Mutating a minibinder against a NUDIX domain-containing protein

The target, a NUDIX domain-containing protein from Alphaproteobacteria: MTAVPKSSVIRIKALGLHWRGPRLLGFEVYDHEGRLKGVRPLGGSIAFGESAKDAVIREFKEEIDVEVSVLAGPTVLENVFVHEGQRCHEILFIFDLAFPPGAFEAQERIQFQEDDGTSMVAAWYDPRELDIDGSPELYPKGLKTRLLGR

The starting binder, 93 residues long: SFYAFFVNLGGEAGYEQYYVLQQLVYSITKAAESGDSDSLEEGLEKLREFTELVVDFAEDLAEVEEIEDEEERKAAIAALQEKNIAELKPILQ

Backbone model:
Amino acid sequence: MTAVPKSSVIRIKALGLHWRGPRLLGFEVYDHEGRLKGVRPLGGSIAFGESAKDAVIREFKEEIDVEVSVLAGPTVLENVFVHEGQRCHEILFIFDLAFPPGAFEAQERIQFQEDDGTSMVAAWYDPRELDIDGSPELYPKGLKTRLLGR
Amino acid sequence: SFYAFFVNLGGEAGYEQYYVLQQLVYSITKAAESGDSDSLEEGLEKLREFTELVVDFAEDLAEVEEIEDEEERKAAIAALQEKNIAELKPILQ
Repeated sequence: MTAVPKSSVIRIKALGLHWRGPRLLGFEVYDHEGRLKGVRPLGGSIAFGESAKDAVIREFKEEIDVEVSVLAGPTVLENVFVHEGQRCHEILFIFDLAFPPGAFEAQERIQFQEDDGTSMVAAWYDPRELDIDGSPELYPKGLKTRLLGR
Repeated sequence: SFYAFFVNLGGEAGYEQYYVLQQLVYSITKAAESGDSDSLEEGLEKLREFTELVVDFAEDLAEVEEIEDEEERKAAIAALQEKNIAELKPILQ
């Protein structure tokens, strides 16, 4: 097999944080055996000419049909990792969000679709119960420390 | 992060403090976007009231943390948290 190095592409994304008490909204990432591998806040790529703030607002409207307001941010994280044998590089702009009163209040899980039609599920998870032995991970790497530190 | 600040400071009251702030910011932002000056003025007054309650809580907590007896201190902290939560609930109504 001949592997061609991927072009050096740094991906720039905006992510949004929404809390229910101690629990943070994240979409569920499963492994090939159907076990919950981790959770990640919702969001997506920032378009050319679009501010990170506008991108996160747009993504929440597109994905789960909610009109959000930005409470704070951005917090910036750089993430360099390997996924399926490929080196990945992301710059993440992370915002605290407010939902309209009553949004999703009767739901524990939200079903939605990514741009490619993939069905996804989001739910609220306590970060203190993530990134410990035998538990699901919190993506991106470093987020738990940023959330629970000063 | 605002979340970490409120939760580390206030514990159970911190969750309510953060929630109330989220809703006030949402209301203020929407009022400003729509040009609804009456709603904007109301939201800003509620934000001022919220701020006073959080500051009072922080000052009272600092005093309670000086209590030497551990059980007495824990009870006093819990009482402050309950009081602050009760004071905050009406702001959104």

The site lay across target strands carrying Trp19, Ser69, Leu71, Ala72 and Ala98. It was bordered by loops containing Gly21, Pro22, Glu67, Val68, Pro100 and Pro101, and by a helix bearing Leu147 and Leu148. This largely nonpolar surface also offered backbone groups for hydrogen bonding. The binder met it with Phe2, Tyr3 and Ala4 from its first helix and Tyr15, Tyr18, Leu21, Gln22, Gln23, Val25 and Tyr26 from its second.

However plausible, the structures and binding effects described here were all computed, not measured. Each variant was compared with the parent sequence, meaning the best design up to that point.

Variant 1. Gln23Val likely made a better binder than the parent sequence. Binder Gln23 had hydrogen-bonded to the backbone of target Phe99 and rested against Pro101. Valine kept only the proline contact, while binder Tyr26 gained target Val68. A compact nonpolar side chain may have suited the proline ring well enough to outweigh the lost hydrogen bond. The mutation was carried forward.

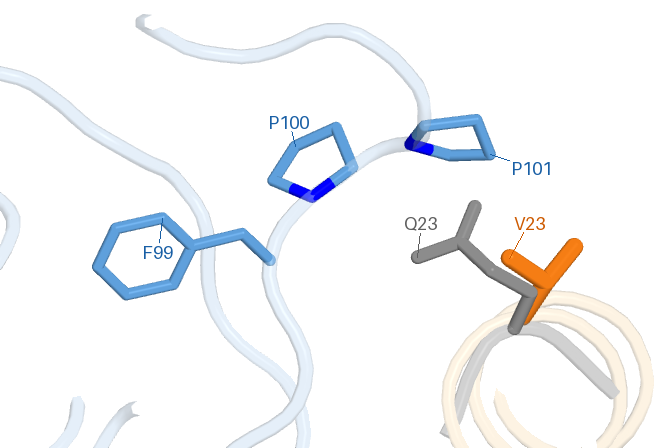
Gln23Val beside target Phe99, Pro100 and Pro101, with the old side chain gray, the new one orange and target residues blue. These views use one predicted model apiece and draw its polar contacts as dashes; the text counts only contacts that most of the models share.

Variant 2. Phe2Trp/Val23Thr amounted to a predicted setback. Binder Phe2 had lain against target Leu71 and Ala72, but tryptophan found no lasting contact. Threonine still met target Pro101. Binder Tyr18 and Leu21 lost target Leu71, and binder Thr29 lost target Ser69. The larger ring may have disturbed the fit around Leu71, although neither mutation was tested alone. Both were dropped.

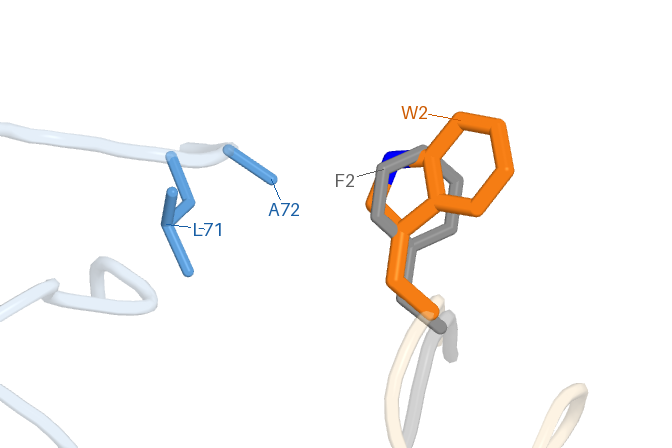
Phe2Trp with target Leu71 and Ala72.

Variant 3. With Tyr3His/Tyr26Trp, the modelled grip on the target tightened. Histidine preserved the tyrosine's contact with target Trp19 and its hydrogen bond to the Gly21 backbone. Tryptophan kept the hydrogen bond to the target Glu67 backbone and still covered Val68 and Ala98 through Pro101, giving up Ser69. Binder Gln22 gained a hydrogen bond to the target Phe99 backbone. That bond may have helped, but neither mutation could be credited separately. Both entered the parent sequence.

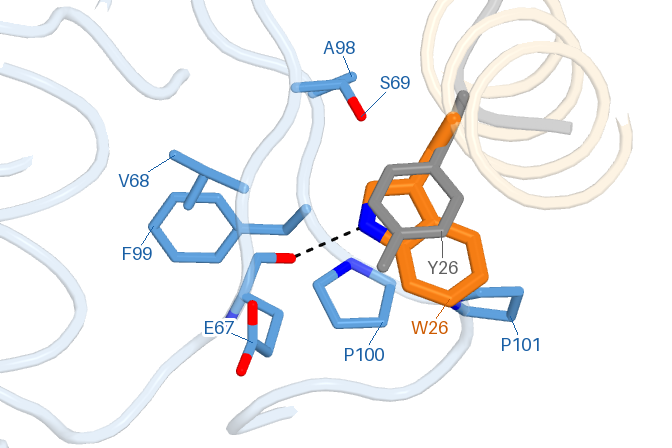
Tyr26Trp with target Glu67 to Ser69 and Ala98 to Pro101.

Variant 4. In this binder, Phe2Leu/Arg48Glu boosted predicted binding. Leucine retained target Leu71 and let go of Ala72, while neighbouring binder Ser1 came against target Leu147. Position 48, on the binder's third helix, had no persistent target contact before or after. A smaller residue may have let the binder's N-terminus settle, though an indirect effect of the charge reversal could not be excluded. Both mutations were kept.

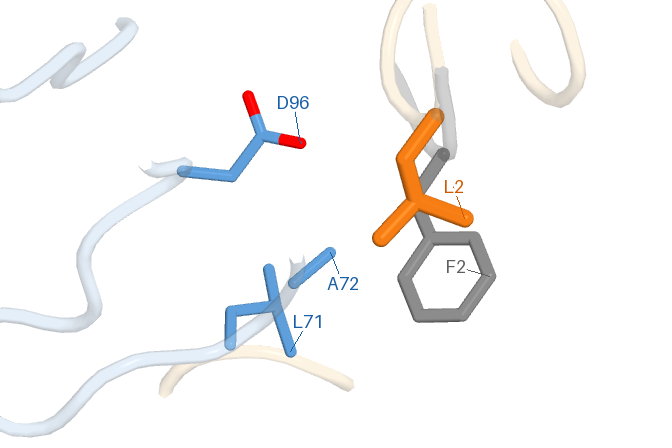
Phe2Leu with target Leu71, Ala72 and Asp96.

Variant 5. For predicted binding, His3Gln was harmful. Like histidine, glutamine touched target Trp19 and hydrogen-bonded to the Gly21 backbone, so the contacts did not explain the decline. Perhaps a compact, rigid ring held this arrangement more readily than a flexible chain. His3 stayed.

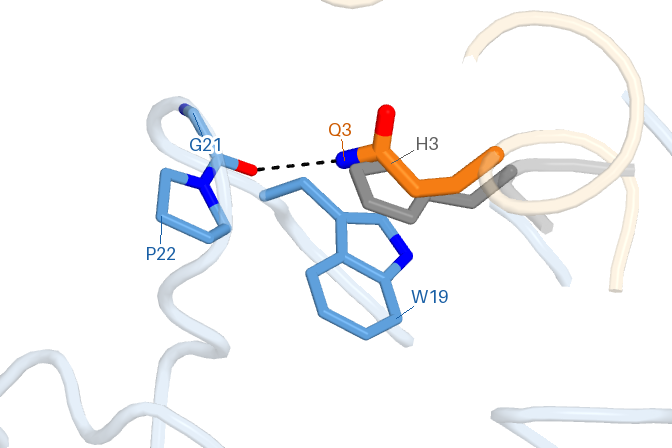
His3Gln with target Trp19, Gly21 and Pro22.

Variant 6. Tyr18Gln likely made a far poorer binder than the parent sequence. Tyrosine had bridged target Trp19 and Leu71, whereas glutamine reached only Trp19. Binder Leu21 also lost target Leu71, and binder His3 lost its hydrogen bond to target Gly21. Binder Gln22 switched its backbone partner from target Phe99 to Trp19. The aromatic ring therefore seemed to hold its neighbours in position, and Tyr18 was retained.

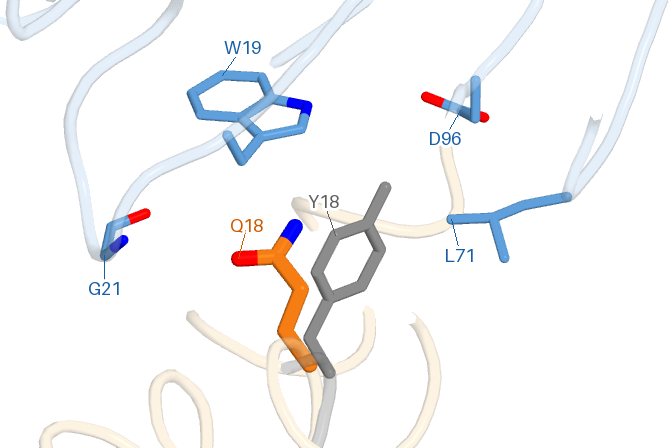
Tyr18Gln with target Trp19, Gly21, Leu71 and Asp96.

Variant 7. Gln22Phe was a large computed setback. Phenylalanine lay against target Ala98 and Phe99, but its side chain could not replace glutamine's hydrogen bond to the Phe99 backbone. Binder Trp26 lost its bond to target Glu67, and binder Ser1 its packing against target Leu147. This spot apparently suited a slim polar amide better than a bulky ring, and the mutation was discarded.

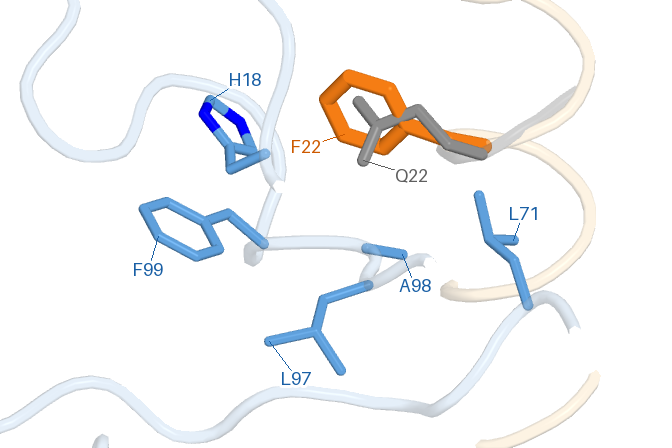
Gln22Phe with target His18, Leu71 and Leu97 to Phe99.

Variant 8. The predicted grip of the His3Tyr/Trp26Tyr variant loosened. The restored tyrosines kept the contacts of the residues they replaced, and binder Tyr26 added target Ser69. However, binder Thr29 lost that serine, and binder Gln22 lost its hydrogen bond to target Phe99. This mirrored variant 3, suggesting that the histidine and tryptophan pair supported that bond. The pair remained in the parent sequence.

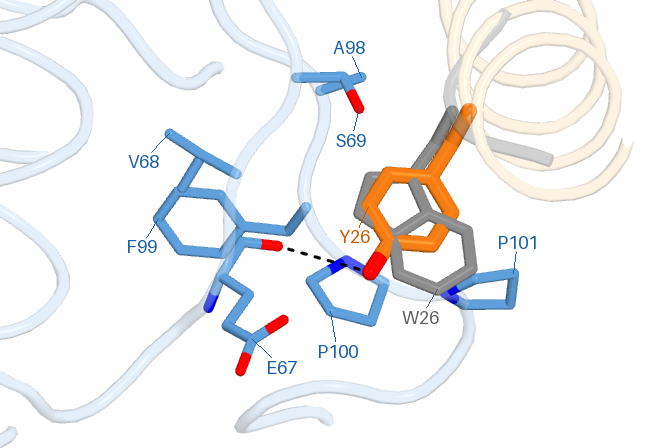
Trp26Tyr with target Glu67 to Ser69 and Ala98 to Pro101.

Variant 9. In this binder, His3Ile/Tyr15Gln sharply reduced predicted binding. Binder His3 had engaged target Trp19 and Gly21, and binder Tyr15 had covered target Gly21 and Pro22. The variant could not be placed reliably on the target, so its contacts were unknown. Removing both rings from the same target loop may have cost an anchor. Neither mutation was kept.

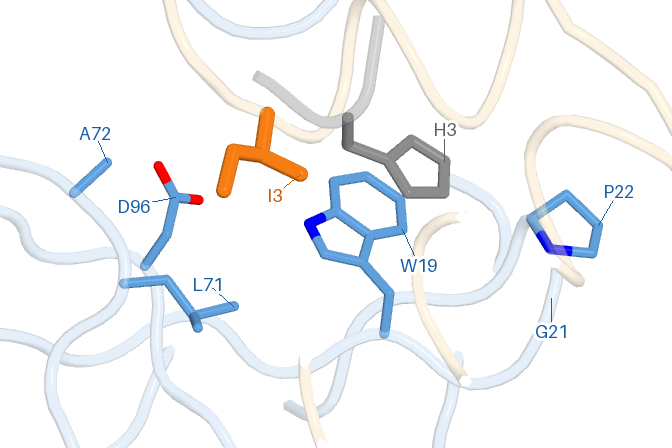
His3Ile with target Trp19, Gly21, Pro22 and Leu71.

Variant 10. Val23Met/Lys30Ile was very harmful to modelled binding. Methionine still touched target Pro101. Binder Lys30 had only grazed target Glu67, Val68 and Ser69, and isoleucine made no lasting contact. Binder Gln22 and Trp26 lost their hydrogen bonds to the target backbone, and target Leu71 traded binder Leu21 for Gln22. The second helix may have shifted, or lysine's attraction to Glu67 may have mattered. Both mutations were dropped.

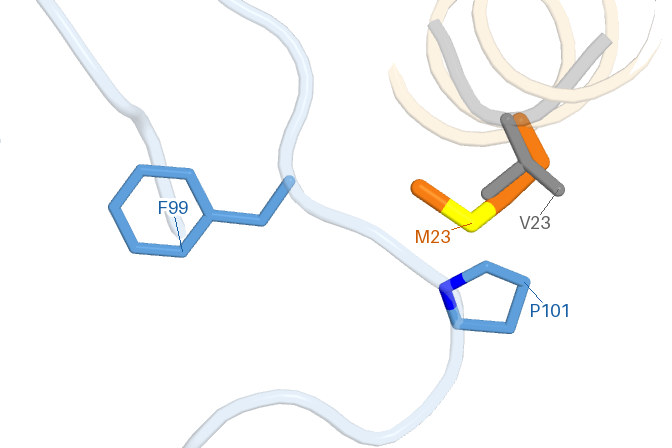
Val23Met with target Phe99 and Pro101.

Variant 11. His3Arg/Ala13Lys was predicted to give a much poorer binder. Arginine preserved histidine's contacts, and binder position 13 had no stable contact either way. Binder Ser1 lost target Leu147, and binder Tyr18 lost target Trp19. Meanwhile, binder Trp26 gained target Ser69, and binder Lys30 hydrogen-bonded to the target Val68 backbone. Gains along that edge apparently could not repay the losses, and the parent sequence stood.

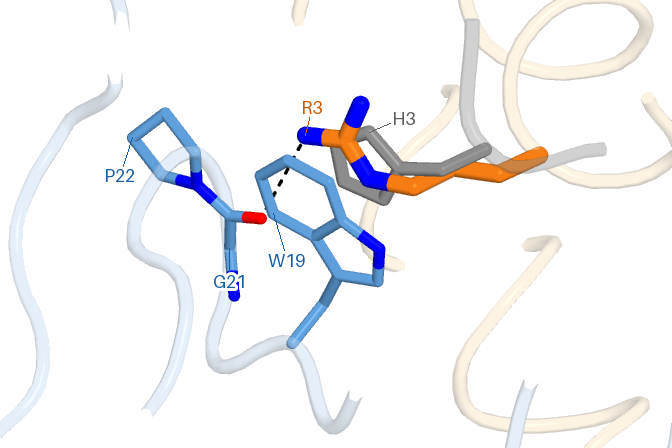
His3Arg with target Trp19, Gly21 and Pro22.

Variant 12. Trp26Leu came out as a major predicted setback. Leucine reached target Ala98 and Pro100 but surrendered Val68, Phe99, Pro101 and the hydrogen bond to Glu67. Binder Ser1 lost target Leu147, and target Leu71 again exchanged binder Leu21 for Gln22. This single mutation suggested that the broad patch needed a large ring with a hydrogen bond donor. Trp26 stayed.

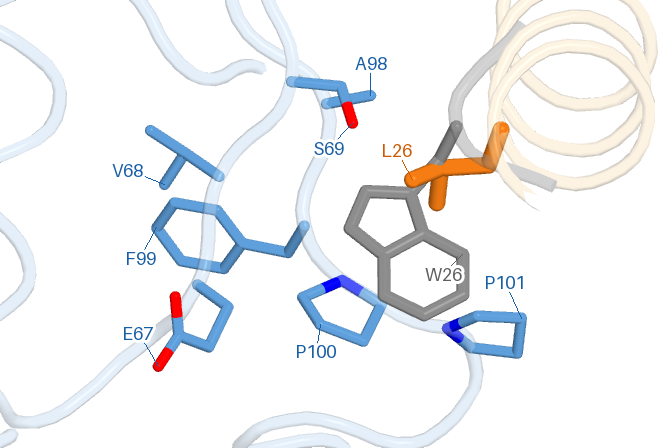
Trp26Leu with target Glu67 to Ser69 and Ala98 to Pro101.

Variant 13. With Ser1Ala/Val23Trp, the computed grip neither tightened nor loosened appreciably. Alanine gave up serine's packing against target Leu147 and the hydrogen bond to its backbone. Tryptophan maintained the contact with target Pro101, and binder Tyr19 gained target Glu105. Either both mutations mattered little or their effects cancelled. Neither was carried forward.

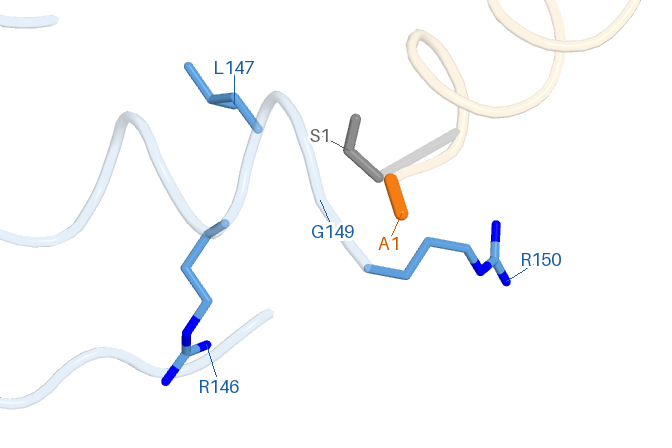
Ser1Ala with target Arg146, Leu147, Gly149 and Arg150.

Variant 14. In this binder, Leu2Trp/Trp26Leu greatly reduced expected binding. Binder Leu2 had touched target Leu71, and binder Trp26 had spanned the target's Glu67 and Pro101 loops. No trustworthy arrangement emerged to show new contacts. Trp26Leu had already been costly alone, so the share due to Leu2Trp was unclear. The variant was discarded.

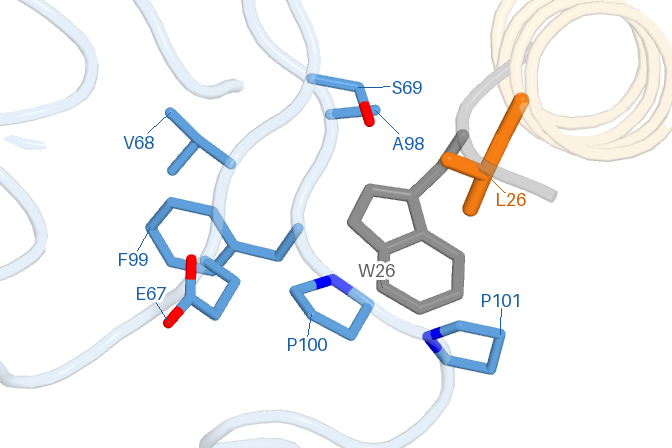
Trp26Leu with target Glu67, Val68, Ser69 and Ala98 to Pro101.

Variant 15. For predicted binding, His3Trp/Gln22Tyr was severely harmful. Tryptophan kept histidine's contacts and added target Pro22 and Leu148. Tyrosine met target His18, Leu71 and Ala98, hydrogen-bonding to His18 instead of the Phe99 backbone, while binder Trp26 lost target Val68. The added contacts may have reflected crowding, consistent with the earlier ring at position 22. Neither mutation was adopted.

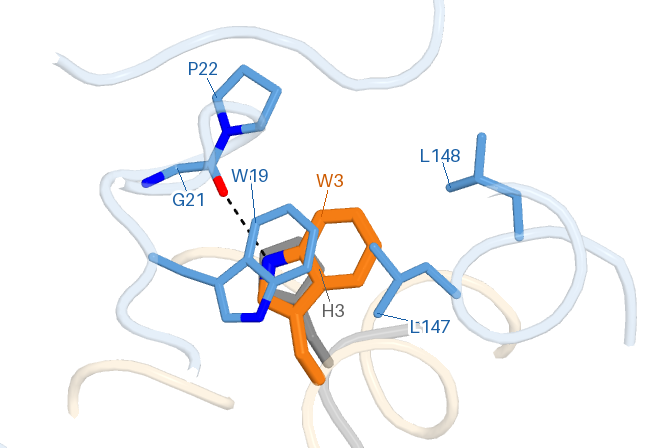
His3Trp with target Trp19, Gly21, Pro22, Leu147 and Leu148.

Variant 16. Tyr18Ala/Thr29Lys gave a far poorer predicted binder than the parent sequence. Alanine abandoned target Trp19 and Leu71. Binder Thr29 had rested on target Ser69, whereas lysine brought a positive charge near target Lys53. Binder Ser1 and His3 also lost their hydrogen bonds to the target backbone. Lost packing and charge repulsion probably both contributed, and the mutations were dropped.

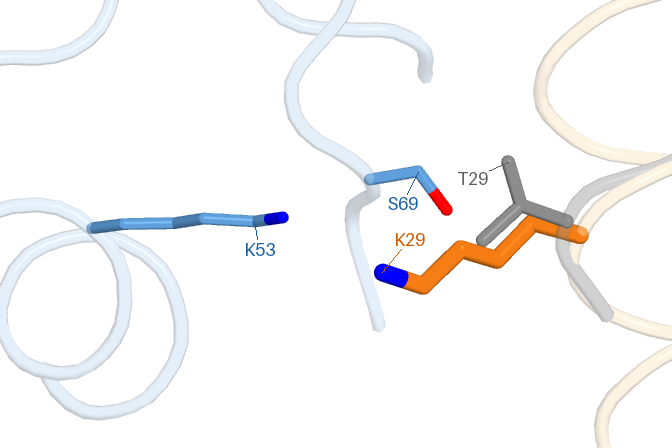
Thr29Lys with target Lys53 and Ser69.

The best design was variant 4, which carried Phe2Leu/Tyr3His/Gln23Val/Tyr26Trp/Arg48Glu. It was predicted to bind far better than the starting binder, and its interface was modelled with confidence.

Its sequence: SLHAFFVNLGGEAGYEQYYVLQVLVWSITKAAESGDSDSLEEGLEKLEEFTELVVDFAEDLAEVEEIEDEEERKAAIAALQEKNIAELKPILQ

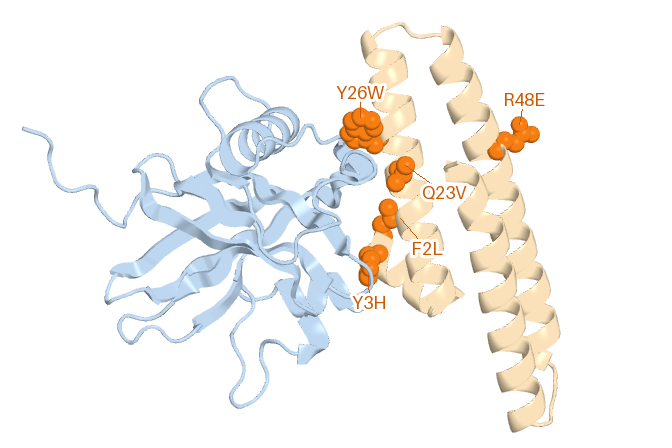
The whole final complex, with the target pale blue, the binder pale orange and side chains that differ from the start as orange spheres.

The predictions favored an interface carried mainly by the binder's second helix. Position 18 called for an aromatic ring bridging target Trp19 and Leu71, position 22 for a glutamine bonding to the target Phe99 backbone, and position 26 for a broad ring donating a hydrogen bond to the target Glu67 backbone. Tryptophan there did best in company with histidine at position 3, which sat by target Trp19 and Gly21. Valine was preferred to glutamine at position 23, against target Pro101.

Around these, the favored design covered target Leu71 with the aliphatic side chains of binder Leu2, Leu21 and Val25. It also placed binder Tyr15 over target Gly21 and Pro22, binder Thr29 by target Ser69, and binder Ser1 by target Leu147.

The predictions argued against shrinking the rings at 18 or 26, putting a ring at 22, or using glutamine at 3. Paired mutations cast less certain doubt on tryptophan at 2, other replacements for His3, loss of Tyr15 or Lys30, and a positive charge at 29. Overall, close nonpolar packing with intact hydrogen bonds to the target backbone was favored over simply touching more of the target.